Editing a minibinder against a DUF2262 domain-containing protein

The target is a DUF2262 domain-containing protein from Actinomycetes.

Target sequence: MPHSSLPVPSDWGVFTRATTVLTDGDTLVHDWFTVDGEPELMLRATDSAEATALLPALGAFFADRAAWHRRATDAVVTRFGEGDPEPTELDDAADDLVLATVEVLPGREVVLHLDDSCGQHFPDGYWPAVRFDESGAVVDVTVEA

Starting binder sequence: RRYWVEEPDDEASRTARALRRFVKENDDREEVLAEIKRLAPVLGDSRSLRRILLDFHKKFGRQ

Co-folded model of the target and the binder:
């Protein structure tokens, strides 16, 4: 049965799926995404019905985005900092690490991708990503390149 | 200690950084798309490649 690739409307824009044909003829299929606003949004799904089913996770995020952002930056400092973080260290990280992309995974986990706006924490081209479970608890911190 | 992480020096990481810079600095849509397609196999299905594609669509996908 073919999977639907129809656009997915939402309160945050219309998510579209893109495909790219590689030089060897294989096809790279991008997730449903929108780049119309900030942050950029991406839904990892196999068809439009599955993508639609992920939208409540975005609703939960946008209902309280400052709190999600703070939990993410606190997690980054805790993971990579030395010793127990000081309150000013946590505050500084919240100012320095700017939300770039919200990615929603199957199972409605949210991943926040952060950019190092001051360039002092991560090498150029590297950024932290913080994964939350469906309940909004931090379950992983990674460094992407 | 200047960075929280050590800078990895592997082929995928170098390729990703170079490609993101290429997307940012080059205004020829077809040349950039061709380079993405050429280097995508080195990156595989990674968050880095997905982010590069978002950057591409943000810069070039609005006609």
């Amino acid at each position: 049965m073919p999977h639907s690739s129809l656009p997915v409307p939402s309160d945050w824009g219309v998510f579209t799926r893109a495909t790219t044909v590689l030089t060897d003829g294989d096809t790279l299929v991008h997730d449903w995404f929108t780049v119309d606003g900030e942050p950029e949004l991406m839904l990892r799904a196999t068809d439009s019905a599955e993508a639609t089913a992920l939208l409540p996770a975005l609703g939960a995020f946008f209902a309280d985005r400052a709190a999600w952002h703070r939990r993410a930056t606190d997690a980054v400092v805790t993971r990579f900092g030395e010793g127990d973080p000081e309150p000013t260290e946590l505050d500084d990280a919240a100012d320095d690490l700017v939300l770039a992309t919200v990615e929603v995974l199957p199972g409605r986990e949210v991943v926040l991708h952060l950019d190092d706006s001051c360039g002092q924490h991560f090498p150029d081209g590297y950024w932290p990503a913080v994964r939350f479970d469906e309940s909004g608890a931090v379950v992983d911190v990674t460094v992407e390149a | 200690r200047r960075y929280w992480v050590e800078e990895p020096d592997d082929e995928a990481s170098r390729t990703a950084r170079a490609l993101r810079r290429f997307v940012k600095e080059n205004d020829d849509r077809e040349e950039v798309l061709a380079e993405i397609k050429r280097l995508a196999p080195v990156l595989g299905d990674s968050r880095s490649l997905r982010r590069i594609l978002l950057d591409f669509h943000k810069k070039f996908g609005r006609q």

All structures and effects on binding described here are computed estimates, and none has been tested by experiment.

The first mutant changed the binder's Tyr3 to Trp and Arg20 to Tyr, and it ranked lower than the starting design, which remained the reference. In the binder's opening loop, Tyr3 had rested on the target's Gln120 through Pro123. The larger Trp reached Val76, Val77, Phe80, Ala93 and Leu97 and hydrogen-bonded to Glu89, but the binder's Trp4 and Val5 lost some of their own packing. In helix 1, Tyr20 lacked the arginine's hydrogen bonds to the backbone of target Gly125 and Ala145. Either edit could have been responsible.

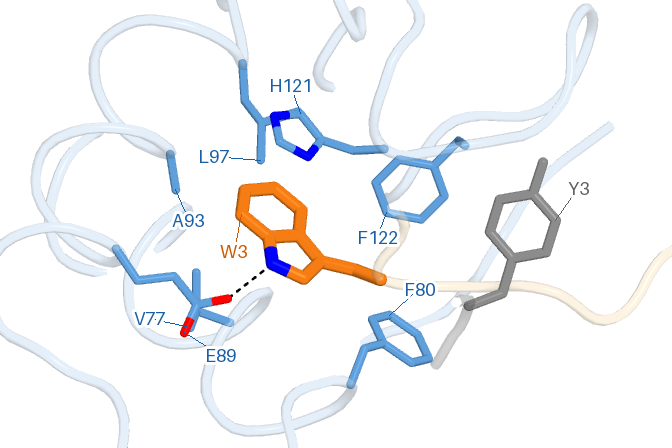
Tyr3 to Trp near target Val77, Phe80, Glu89 and His121, with the old binder laid onto the new pose, the old side chain gray, the new one orange and target residues blue. Only one of the repeated predictions is pictured each time, with dashes for its possible hydrogen bonds; a bond that most other predictions lack is treated as absent in the text.

Arg20 to Leu, together with Arg62 to Ser, ranked far lower. No reliable complex emerged, so only the old contacts offer clues. Leucine cannot make the side-chain hydrogen bonds of Arg20, and serine cannot replace the salt bridge from Arg62, in the binder's tail, to target Asp36.

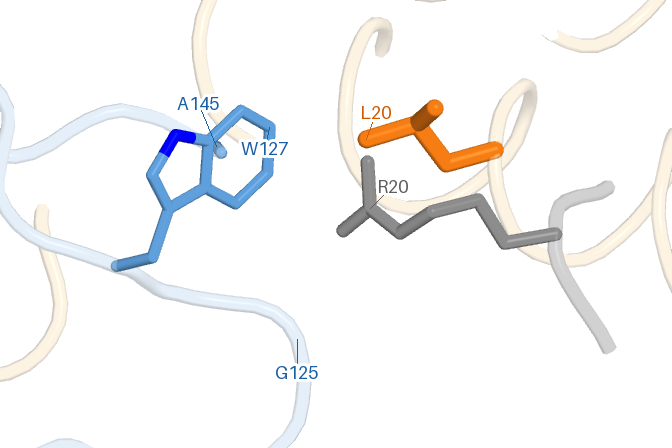
Arg20 to Leu, with target Gly125, Trp127 and Ala145.

With Arg20 to Lys alone, predicted binding was essentially unchanged, and the reference was kept. The lysine made no persistent contact with the target, so the arginine's hydrogen bonds appeared dispensable. A long, positively charged side chain may be enough here.

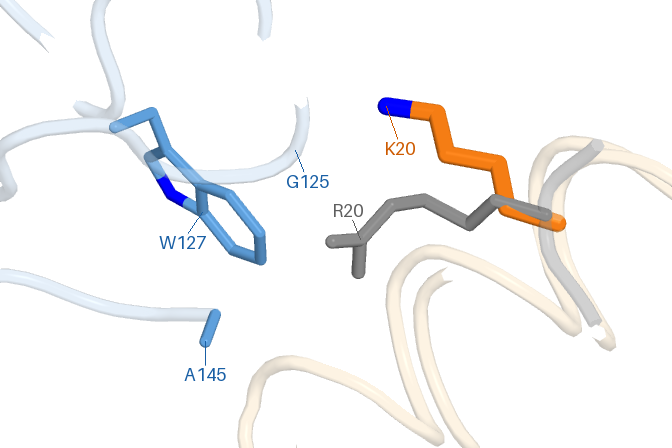
Arg20 to Lys, with target Gly125, Trp127 and Ala145.

The mutant combining Glu7 to Ala with Leu53 to Ser underperformed badly in silico. Its placement on the target was uncertain. Glu7, in the opening loop, had lain against the target's Pro123 and Tyr126, and Leu53, in helix 3, against His30. Shortening both may have removed too much packing surface.

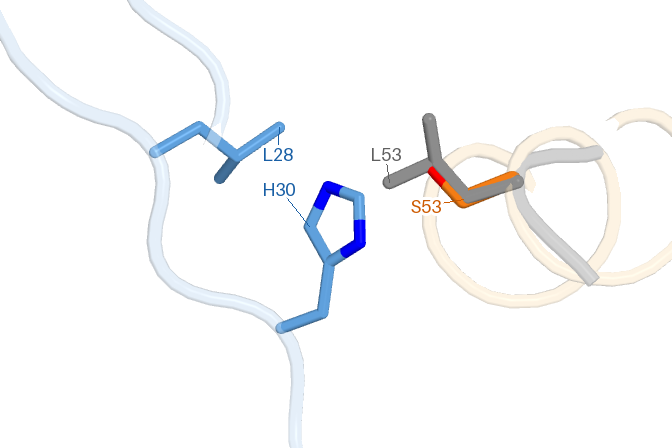
Leu53 to Ser near target Leu28 and His30, with the mutant laid onto the earlier pose.

Leu53 to Tyr ranked level with the reference and was not adopted. The tyrosine leaned on target His30 as the leucine had, suggesting that an aromatic ring can do the same job without adding anything.

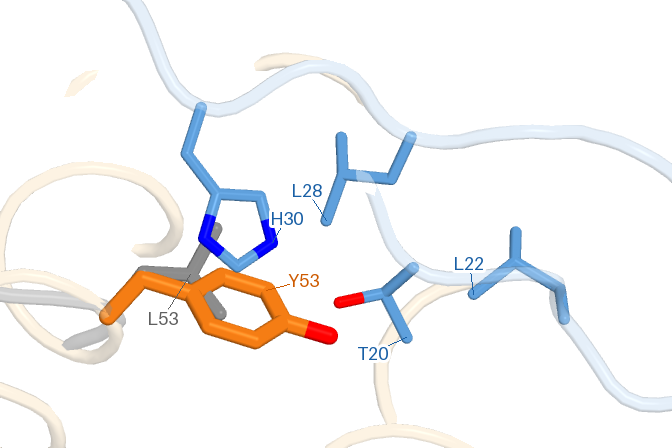
Leu53 to Tyr, with target Thr20, Leu22, Leu28 and His30.

Changing Ser48 to Thr gave a mutant predicted to bind more weakly. Near the start of helix 3, the serine had hydrogen-bonded to the backbone of target Ala145, whereas the threonine only grazed that residue. The salt bridge from binder Arg51 to target Asp115 also disappeared. Threonine retains a hydroxyl, but its extra methyl group may hinder the geometry this bond needs.

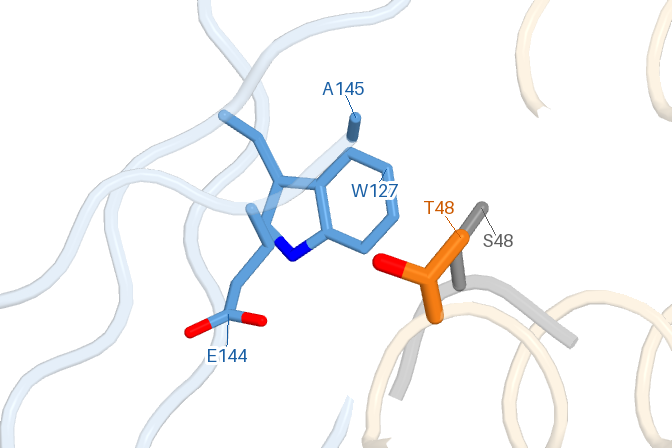
Ser48 to Thr, with target Trp127, Glu144 and Ala145.

Arg17 to Ser and Ala40 to Val together ranked lower. In helix 1, Ser17 kept the arginine's contact with target Tyr126 but not with Gly125. In helix 2, Val40 reached target Leu28, while the binder's Leu49 lost its contact there and Lys37 and Leu54 gave up some packing. The valine may have displaced existing contacts, though the shortened residue 17 could equally have been the cause.

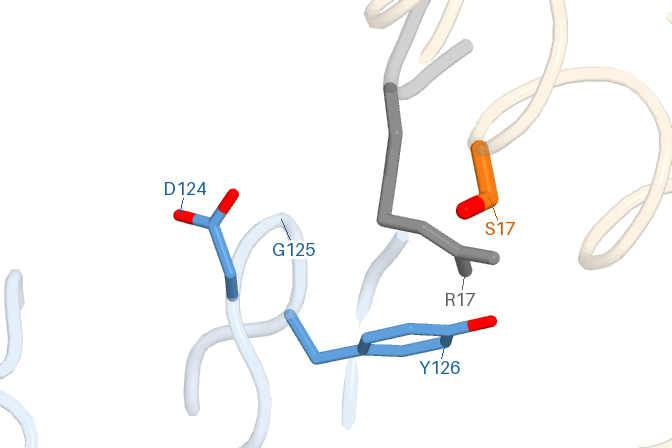
Arg17 to Ser, with target Asp124, Gly125 and Tyr126.

Leu49 to Ala made no appreciable difference in silico, and the reference stood. This helix 3 residue lost its packing against target Leu28, while binder Asp45 gained a salt bridge to target Arg44. Either the leucine contributed little or the new charge pair made up for it.

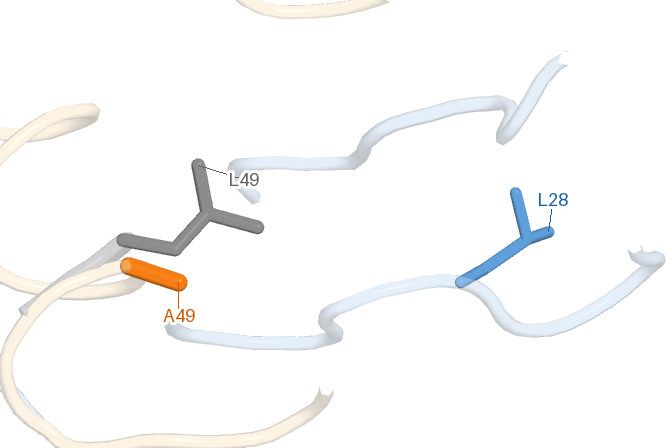
Leu49 to Ala, with target Leu28.

The next mutant, Pro8 to Ala with Arg20 to Val, was predicted to bind much more weakly. Ala8 kept the loop's backbone hydrogen bond to target Tyr126 but lost the proline's packing, and Val20 had no lasting contact. The binder shifted, separating its Arg47 from the target's Glu103 and His113. A more flexible loop could have contributed, as could the loss of positive charge and the poorer helix-forming tendency of valine.

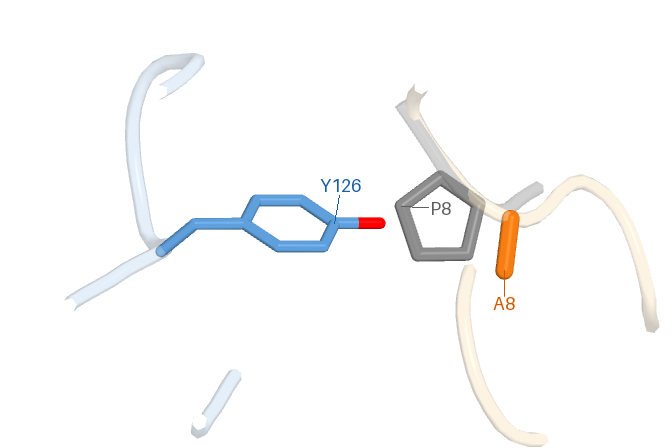
Pro8 to Ala, with target Tyr126.

Leu54 to Ala plus Lys58 to Gln underperformed the reference in silico. Along helix 3, Leu54 had packed against the target's Phe33, Val35 and Glu40, and Lys58 had touched Val35 and formed a salt bridge with Glu40. Neither replacement held a contact and the binder moved, suggesting that this pair helped seat the helix.

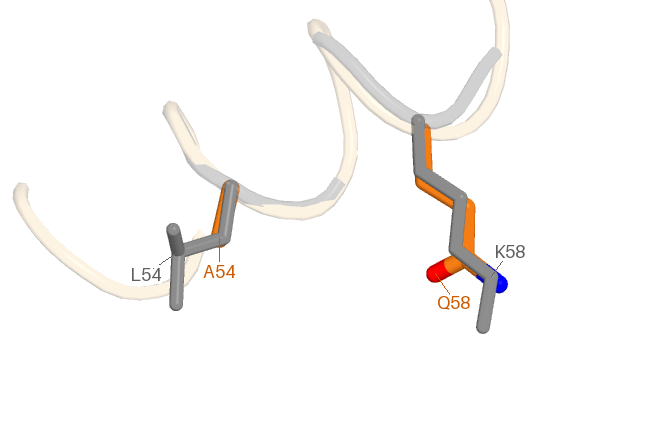
Leu54 to Ala and Lys58 to Gln, with the old binder laid onto the new pose and no target residue close enough to be drawn.

A mutant carrying Glu7 to Arg and Arg50 to Tyr ranked lower. Arg7 lost the glutamate's contacts with the target's Pro123 and Tyr126, and the packing of binder Tyr3 and Trp4 changed. In helix 3, Arg50 had formed a salt bridge with target Asp31 while lying close to the like-charged Arg44. Tyr50 had neither interaction and packed on Trp32, Met42 and Arg44. The disturbed loop may have masked any benefit from that exchange.

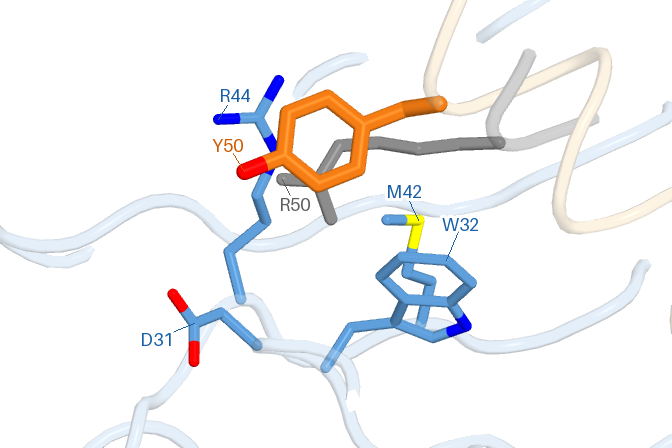
Arg50 to Tyr, with target Asp31, Trp32, Met42 and Arg44.

Predicted binding was far weaker for Tyr3 to Phe combined with Arg20 to Pro. The binder found no dependable position on the target. Phenylalanine merely removes a hydroxyl from the ring that lay along target Gln120 through Pro123, whereas proline lacks the backbone amide hydrogen that a helix uses. Distortion of helix 1 is the likelier explanation, though the edits were not separated.

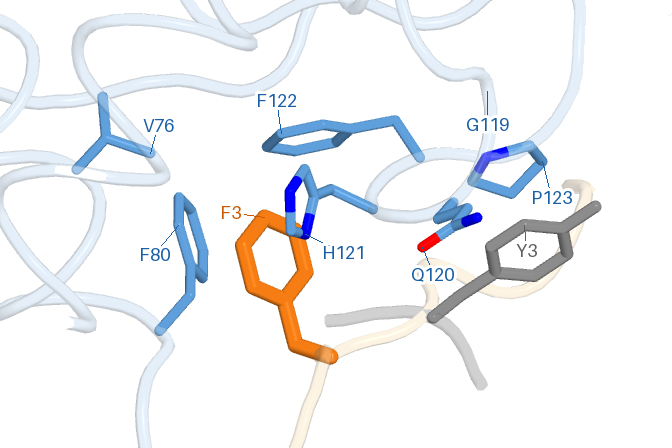
Tyr3 to Phe near target Phe80, His121, Phe122 and Pro123, with the mutant laid onto the earlier pose.

Arg51 to His outperformed the reference in silico and took its place. This helix 3 arginine had formed a salt bridge with target Asp115 and packed on Trp127. The histidine gave up the bridge, kept Trp127, and added Thr101 and His113. Binder Arg20 also settled against target Trp127 and Ala145, and Arg17 hydrogen-bonded to the backbone of Asp124. A compact ring seems to suit these target strands better than a long charged chain, perhaps because an exposed salt bridge gains little over contact with water.

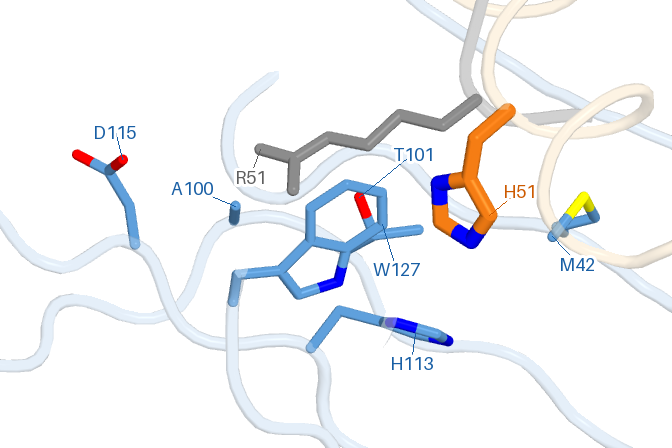
Arg51 to His, with target Thr101, His113, Asp115 and Trp127.

On the His51 reference, Pro41 to Ser ranked about the same and was not carried forward. Neither residue at this helix 2 position contacted the target consistently, which fits the lack of an effect.

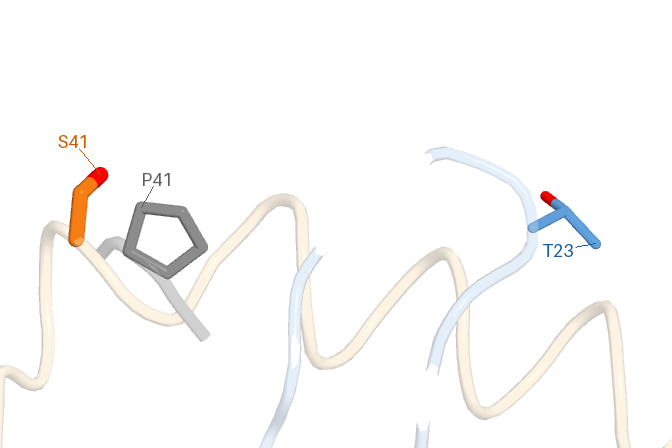
Pro41 to Ser, with target Thr23.

Arg20 to Glu paired with Leu54 to Lys ranked far lower. The resulting complex was too uncertain to interpret. Glu20 reversed the charge beside target Ala145, which ends the modeled chain next to the acidic Glu144, and may have been repelled. Lys54 put a charge where leucine had packed on the target's His30, Phe33, Val35 and Glu40, which could also have been costly.

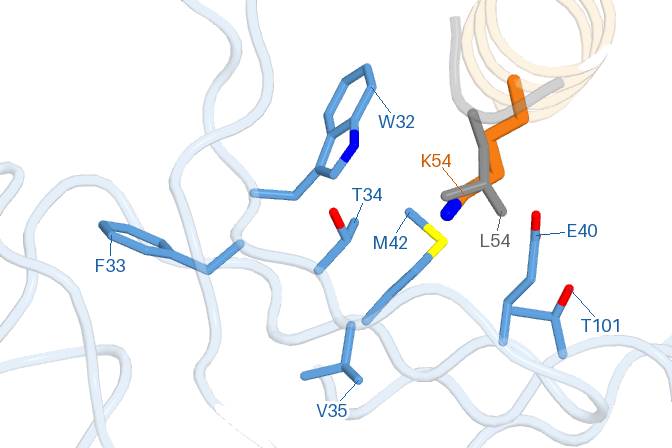
Leu54 to Lys, with target Phe33, Val35, Glu40 and Met42.

The mutant with Leu33 to Val and Leu49 to Val was predicted to bind more weakly. Leu33, in helix 2, had only brushed target Thr20, and Leu49 had packed on Leu28. Neither valine kept its contact, and binder Arg20 let go of target Ala145. Since alanine had been tolerated at position 49, the Leu28 contact alone is an unlikely explanation. Valine, which branches close to the backbone, may have unsettled the binder's helices.

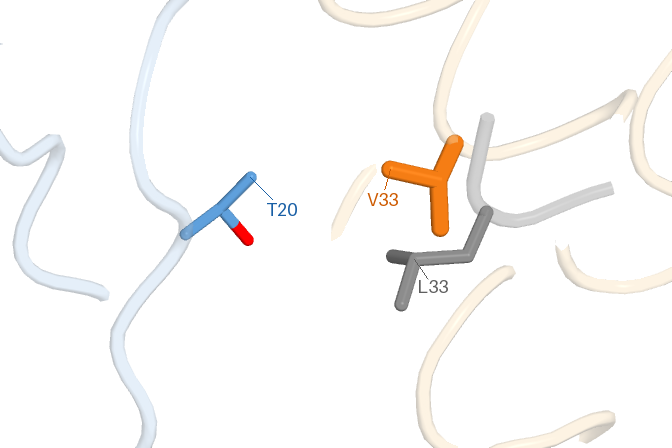
Leu33 to Val, with target Thr20.

Val5 to Ala together with Arg50 to Ile ranked higher, and both edits joined His51 in the new reference. In the opening loop, Ala5 still touched the target's Phe80 and Phe122 but no longer Pro123 or Val143. Ile50 traded the salt bridge with target Asp31, and the closeness to Arg44, for packing on His30, Trp32 and Met42. Binder Asp45 gained a hydrogen bond to target His30, and Pro41 reached Leu22. Better hydrophobic packing with less charge repulsion is a plausible reason, although Ala5 may share the credit.

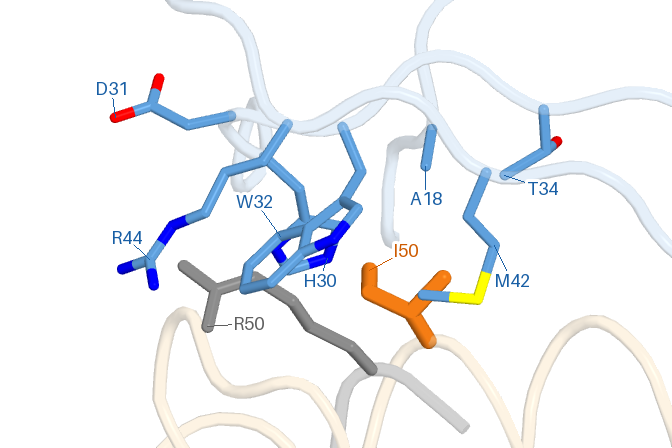
Arg50 to Ile, with target His30, Asp31, Trp32, Met42 and Arg44.

Lys37 to Arg combined with Ile50 to Arg underperformed the reference by a wide margin in silico. In helix 2, Arg37 gained a salt bridge to target Asp24 and kept Leu22 but lost Val21. Arg50 again lay near the target's positive Arg44, this time without a bridge to Asp31, and the binder's Asp45 and Pro41 lost their recent contacts with His30 and Leu22. This supports a preference for isoleucine at position 50, though Arg37 may also have done harm.

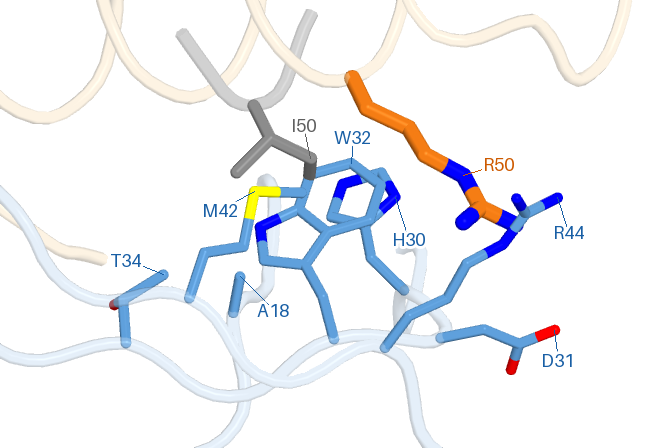
Ile50 to Arg, with target His30, Trp32, Met42 and Arg44.

The best design overall therefore carried Val5 to Ala, Arg50 to Ile and Arg51 to His. It ranked far higher than the starting design, and its interface was modeled with confidence.

Final binder sequence: RRYWAEEPDDEASRTARALRRFVKENDDREEVLAEIKRLAPVLGDSRSLIHILLDFHKKFGRQ

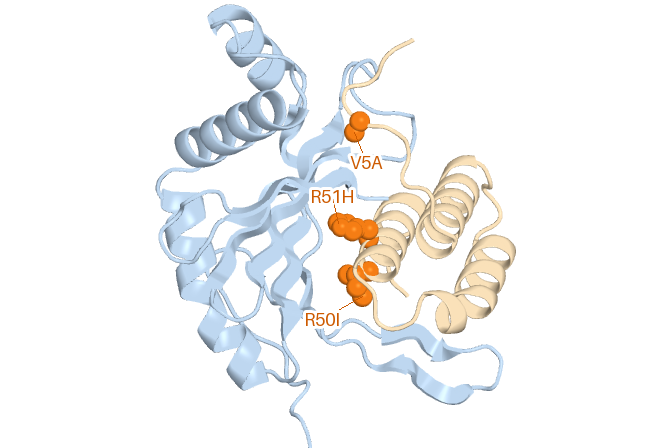
The final complex, with the target pale blue, the binder pale orange and the side chains that differ from the start as orange spheres.

The predictions favor a binder whose helix 3 packs closely against the target's strands. His51, facing target Thr101, His113 and Trp127, was the one improvement shown in isolation. Position 50 appears to prefer an aliphatic residue against target His30, Trp32 and Met42, rather than a positive charge beside Arg44. Position 48 favors a small serine that can bond to the target's Ala145 backbone. Leu54 is best kept hydrophobic, and binder Arg47, Lys58 and Arg62 supply positive partners for acidic target residues.

In the opening loop, the models favor keeping the aromatic Tyr3 and Trp4 around target Phe80, His121 and Phe122, with Glu7 and Pro8 against Tyr126, while alanine suffices at position 5. Position 20 accepts arginine or lysine; every mutant that removed its positive charge ranked lower, though each carried a second edit. Ser41, Ala49 and Tyr53 were tolerated without benefit. The predictions argue against threonine at position 48 and, less certainly, against placing proline or valine in the helices or shortening several contact residues at once.